The site on this Holliday junction resolvase posed a mixed chemical problem: a binder had to pair with the backbone of an exposed strand, accommodate its charged side chains, and cover hydrophobic groups on a nearby helix and loops.

Target sequence: MDRKNYDGPFFDDCIKVEVIFYMKAPKTLSKEPTQRSKDKTIQIYQNFVRELIWHAKKPDIDNLIKAVFDSISDAGYDRIQKSGIVWSDDNIVCDLRAKKKYSQNPRIKVRIEEIDR

Starting nanobody sequence: QVKLEESGGGLVQAGGSLRLSCAASERPSGRAAFAWFRQAPGAEREFVAVIEWRSGRTYYADSVKGRFTISRDNAKVTVYLQMNNLKREDTAVYFCAVFIIESRPGVIEVDIYWGQGTQVTVSS

Residues are numbered sequentially along each chain, without an antibody numbering scheme. All structures and binding outcomes here were computed, and none was measured.

At the start, the binder's CDR3 formed backbone hydrogen bonds along the target strand, at I108, V110 and I112. Binder framework residues F37 and F47 covered the helix around target S71 to A75. Each variant was built from, and compared with, the best design so far, called the incumbent.

## Variant 1: positions 59 and 106

Y to L at position 59, with G to K at position 106, was predicted to be tolerated. In CDR2, the tyrosine had grazed target Y77, whereas leucine rested against R79 and I80. In CDR3, lysine kept the backbone hydrogen bond to target E114 and added a salt bridge to D116. These new contacts brought no net gain, and the starting design remained the incumbent.

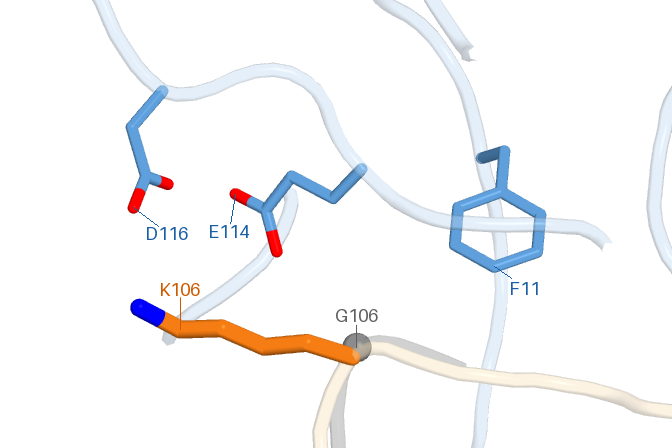
G to K at position 106 near target F11, E114 and D116, with the old side chain gray, the new one orange and target residues blue. In every panel, a dashed line is a polar contact in that particular model; the text follows the consensus of the predictions, so the two can differ.

## Variant 2: position 104

R to S at position 104 was also predicted to be tolerated. The CDR3 arginine had sat near the like charge of target R111, while serine only brushed target P9. Relieving that repulsion made no appreciable difference, perhaps because water already screened it. The edit was not kept.

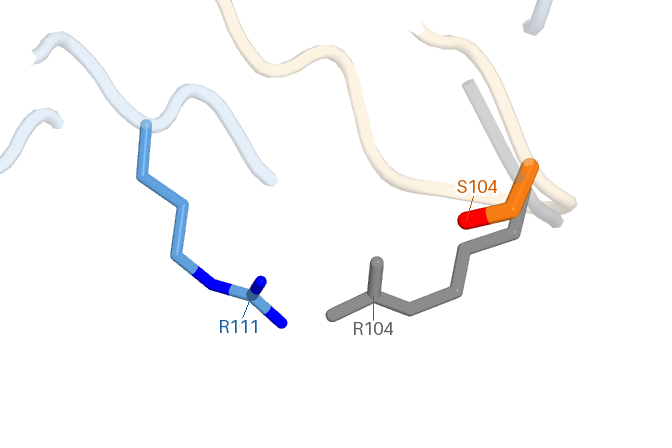
R to S at position 104, shown with target R111.

## Variant 3: position 33

A to F at position 33 was predicted to be neutral. This CDR1 alanine had made no consistent contact, and the phenyl ring reached target I85. The hydrophobic pairing was chemically reasonable, but it was not enough to displace the incumbent.

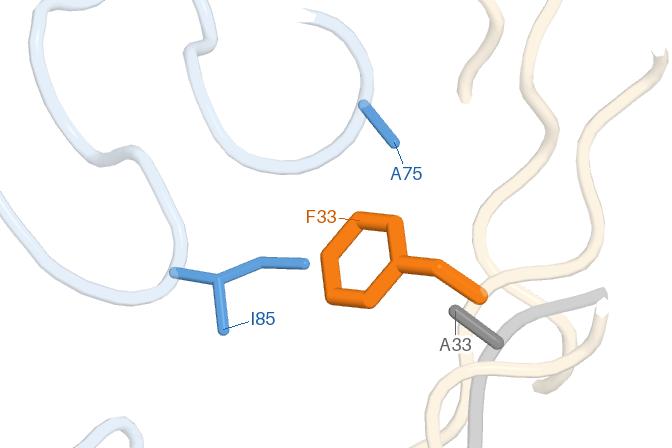
A to F at position 33, shown with target A75 and I85.

## Variant 4: positions 59 and 112

Combining Y to I at position 59 with I to A at position 112 was predicted to be severely damaging. Binder Y59 had lightly touched target Y77, and binder I112 had shared a backbone hydrogen bond with target I108. The variant could not be placed reliably on the target, leaving no new contacts to interpret. Alanine may have weakened the strand pairing, since it is smaller and less suited to strands, but neither edit was isolated. Both were discarded.

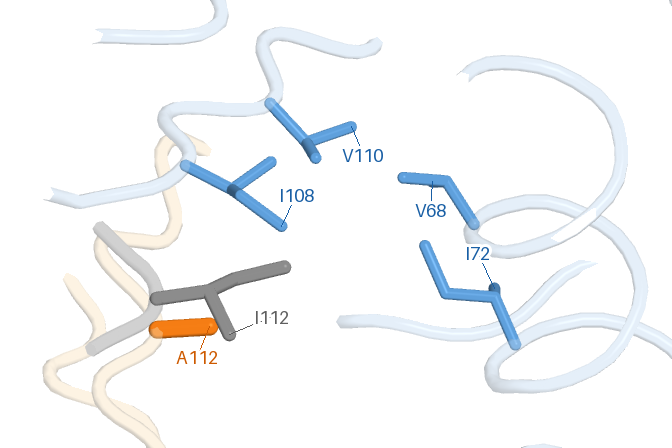
I to A at binder position 112, shown with target V68, I72, I108 and V110.

## Variant 5: position 31

The prediction for R to A at position 31 was that it was damaging. The CDR1 arginine had formed a salt bridge with target D7, whereas alanine made only glancing contact with Y6. This suggested that a long, positive side chain helped hold the target's N-terminal loop. Arginine stayed.

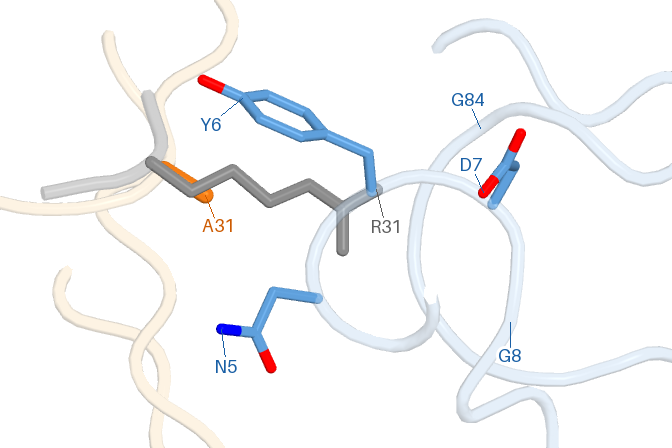
R to A at position 31, shown with target N5, Y6, D7, G8 and G84.

## Variant 6: positions 33 and 106

A to F at position 33, together with G to P at position 106, was predicted to be advantageous. F33 again reached target I85. Proline gave up the glycine's backbone hydrogen bond to target E114 and lay against E113. Binder E109 gained a salt bridge to target K109, and binder R104 no longer sat close to target R111.

Since F33 alone had been neutral, proline appeared to make the difference, possibly by stiffening CDR3, although it may have needed F33 to do so. This variant became the incumbent.

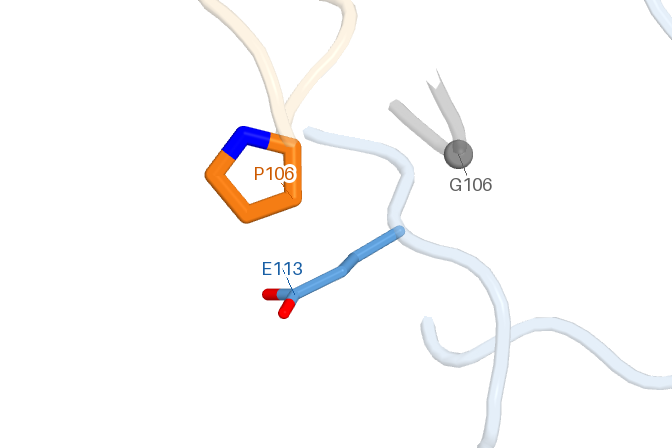
G to P at position 106 beside target E113, with the old binder laid onto the new pose.

## Variant 7: position 108

I to T at position 108 was predicted to be advantageous. Threonine retained the contact with target F11 and the backbone hydrogen bond to target I112, but lost the contact with P9. Far away, binder Q1 gained a hydrogen bond to the backbone of target Q104. The local contacts did not explain the gain, though a smaller, more polar residue that still favors strands may have fitted better. T108 was carried forward.

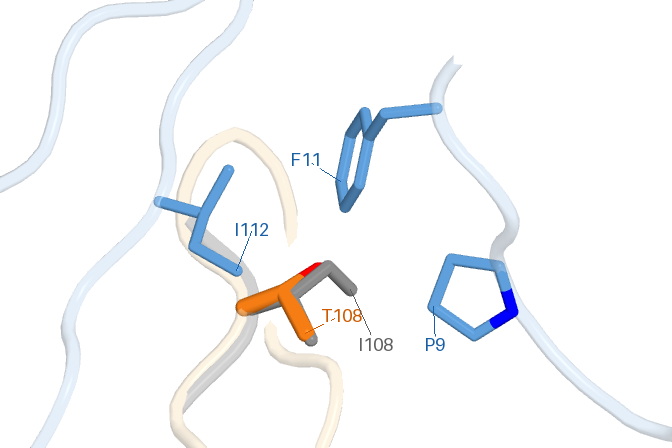
I to T at binder position 108, shown with target P9, F11 and I112.

## Variant 8: position 108

T to L at position 108 was predicted to be damaging. Leucine preserved both threonine interactions and added side-chain contact with target I112, while binder V107 reached target E113. Added contact therefore did not mean better predicted binding. With isoleucine and leucine both behind threonine, the position seemed to disfavor larger hydrophobic groups, and T108 remained.

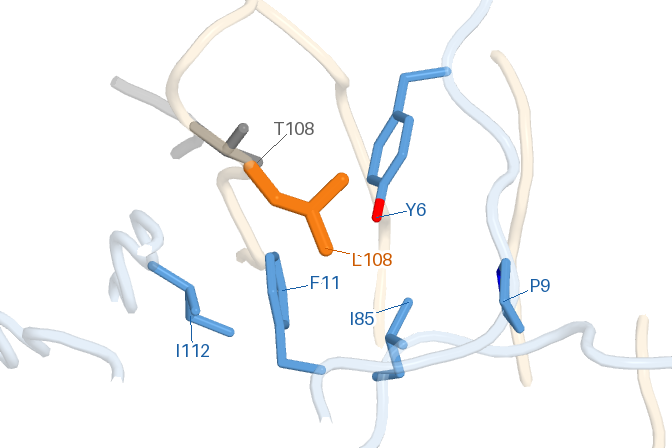
T to L at binder position 108, shown with target Y6, P9, F11, I85 and I112.

## Variant 9: position 57

In CDR2, R to W at position 57 was predicted to be advantageous. Arginine had touched target Y6, whereas tryptophan spread across R3, N5, Y6 and I85. Binder F33 now also met target Y6 and F10, although binder F99 and I101 lost contact with I85. The broad indole ring plausibly gave the N-terminal loop a surface to settle on, beside F33. This variant took over as the incumbent.

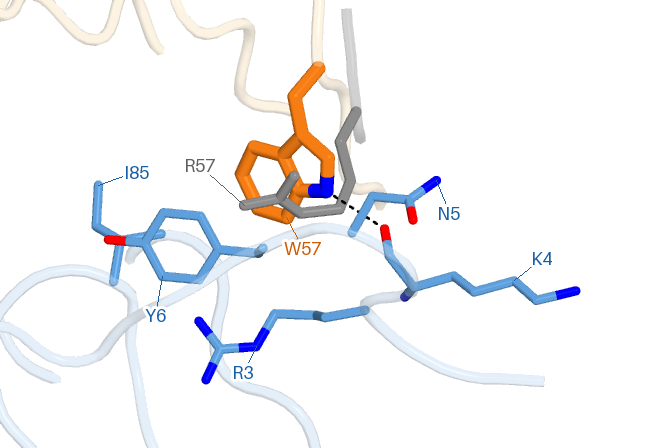
R to W at position 57, shown with target R3, K4, N5, Y6 and I85.

## Variant 10: position 57

W to I at position 57 was predicted to be damaging. Of the patch that tryptophan had covered, isoleucine only skimmed target N5, and binder R31 and F33 both lost target F10. Hydrophobicity alone apparently could not replace a large, flat ring, so W57 was retained.

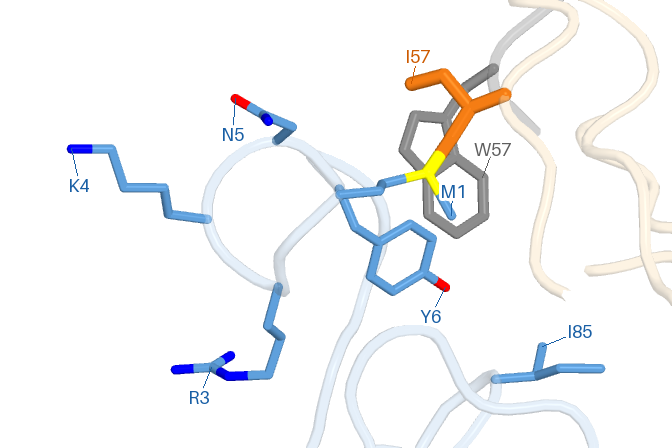
W to I at position 57, shown with target M1, R3, K4, N5, Y6 and I85.

## Variant 11: positions 106 and 108

P to G at position 106 and T to I at position 108, both returns to the starting residues, were together predicted to be severely damaging. Glycine kept only faint contact around target E113. Isoleucine held the backbone hydrogen bond and leaned on target I112, but left F11. Binder R31 lost its salt bridge to target D7, and both R31 and F33 lost F10, suggesting that CDR3 influenced how CDR1 sat. The damage could not be divided between the edits, and the incumbent stood.

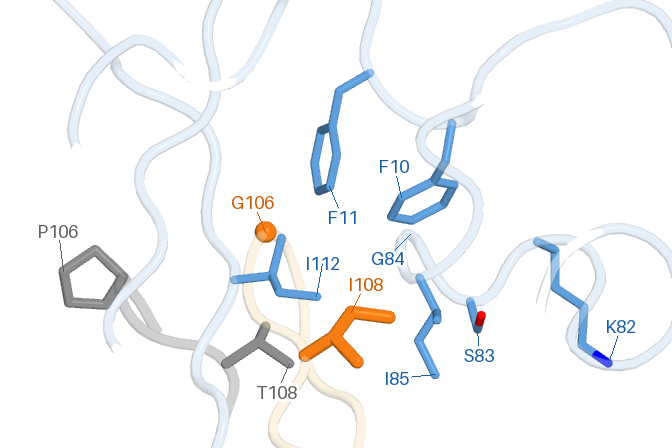
T to I at binder position 108 and P to G at position 106, shown with target F10, F11, K82, S83, G84, I85 and I112.

## Variant 12: positions 33 and 113

F to Y at position 33, paired with Y to G at position 113, was predicted to be strongly damaging. Y33 kept target F10 and I85 but lost Y6. In CDR3, glycine gave up the tyrosine's hydrogen bond to target N105 and its contact with R107. Salt bridges to target D7 and K109 also disappeared. Either a hydroxyl in a hydrophobic cluster or a flexible glycine beside the paired strand could have been responsible. Neither edit was adopted.

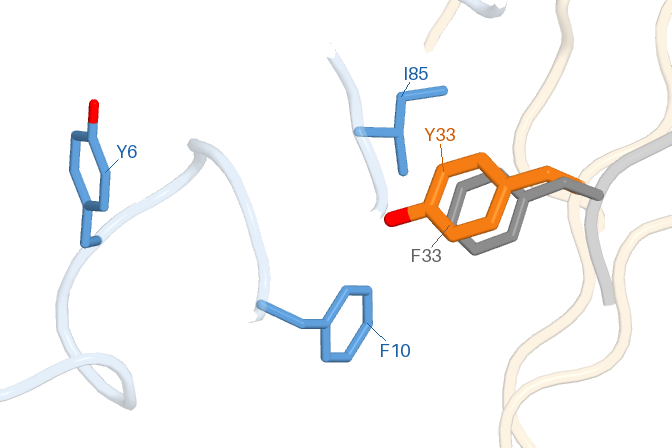
F to Y at position 33, shown with target Y6, F10 and I85.

## Variant 13: position 33

On its own, F to A at position 33 was predicted to be damaging. Alanine still touched target I85 but lost Y6 and F10, and binder R31 lost its salt bridge to D7. The ring had been neutral in the starting design, so its value seemed to depend on later edits, perhaps W57, whose arrival had brought it against Y6 and F10. F33 stayed.

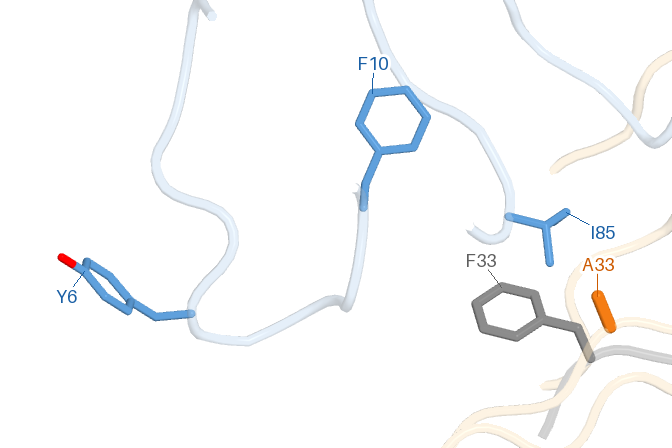
F to A at position 33, shown with target Y6, F10 and I85.

## Variant 14: position 111

D to N at position 111 was predicted to be tolerated. The CDR3 asparagine stayed against target K109 but traded the salt bridge for a hydrogen bond to R107. The charge seemed dispensable, perhaps because of that trade or because binder E109 also paired with K109. The incumbent was unchanged.

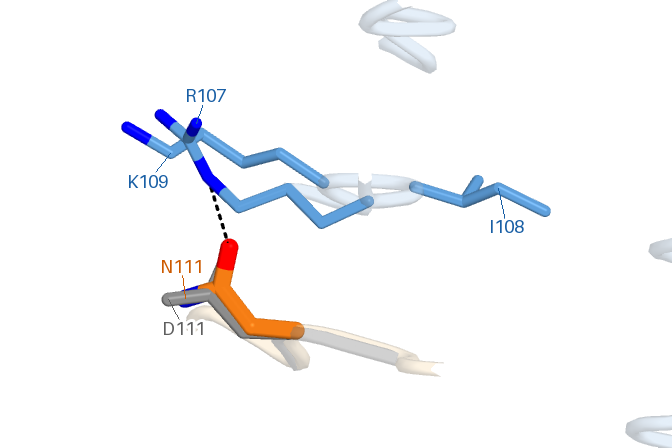
D to N at binder position 111, shown with target R107, I108 and K109.

## Variant 15: positions 106 and 107

P to S at position 106, with V to G at position 107, was predicted to be tolerated. Proline had rested on target E113 and valine on R111, whereas their replacements only grazed E113 and its surroundings. Those side-chain contacts apparently contributed little, and proline was not indispensable in this combination. The edits were not carried forward.

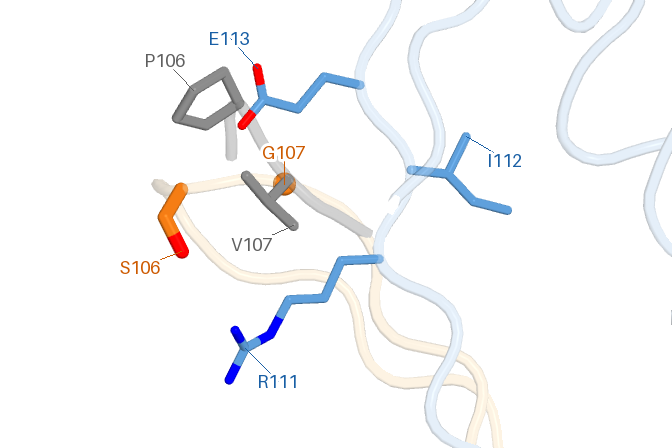
V to G at position 107 and P to S at position 106, shown with target R111, I112 and E113.

## The resulting design

The best design was variant 9, which carried F33, W57, P106 and T108. It was predicted to bind far better than the start, with a confidently modelled interface.

Final sequence: QVKLEESGGGLVQAGGSLRLSCAASERPSGRAFFAWFRQAPGAEREFVAVIEWRSGWTYYADSVKGRFTISRDNAKVTVYLQMNNLKREDTAVYFCAVFIIESRPPVTEVDIYWGQGTQVTVSS

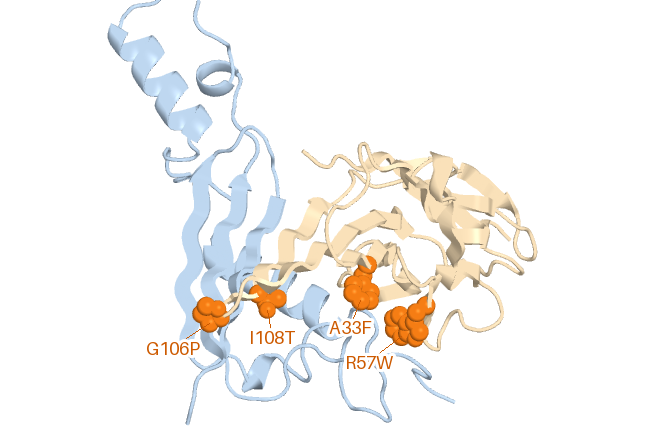
The final complex, with the target pale blue, the binder pale orange and side chains that differ from the start as orange spheres.

## What this target wanted

The predictions favored a CDR3 paired with the target strand through the backbone of binder positions 108, 110 and 112. Position 108 did best with threonine, and worse with isoleucine or leucine. Proline at 106 appeared helpful, although serine was tolerated alongside G107. Binder I112 and Y113 looked worth preserving, with the caveat that their removal was only tested in double edits.

At the target's N-terminal loop and I85, the predictions favored a positive arginine at binder position 31 facing D7, phenylalanine at 33 against Y6, F10 and I85, and a broad tryptophan at 57. Smaller side chains at these positions were the clearest thing to avoid. Binder F37, F47 and F99 covered the helix but were never varied. Adjusting charge at positions 104, 106 or 111 brought no predicted gain in the variants tried.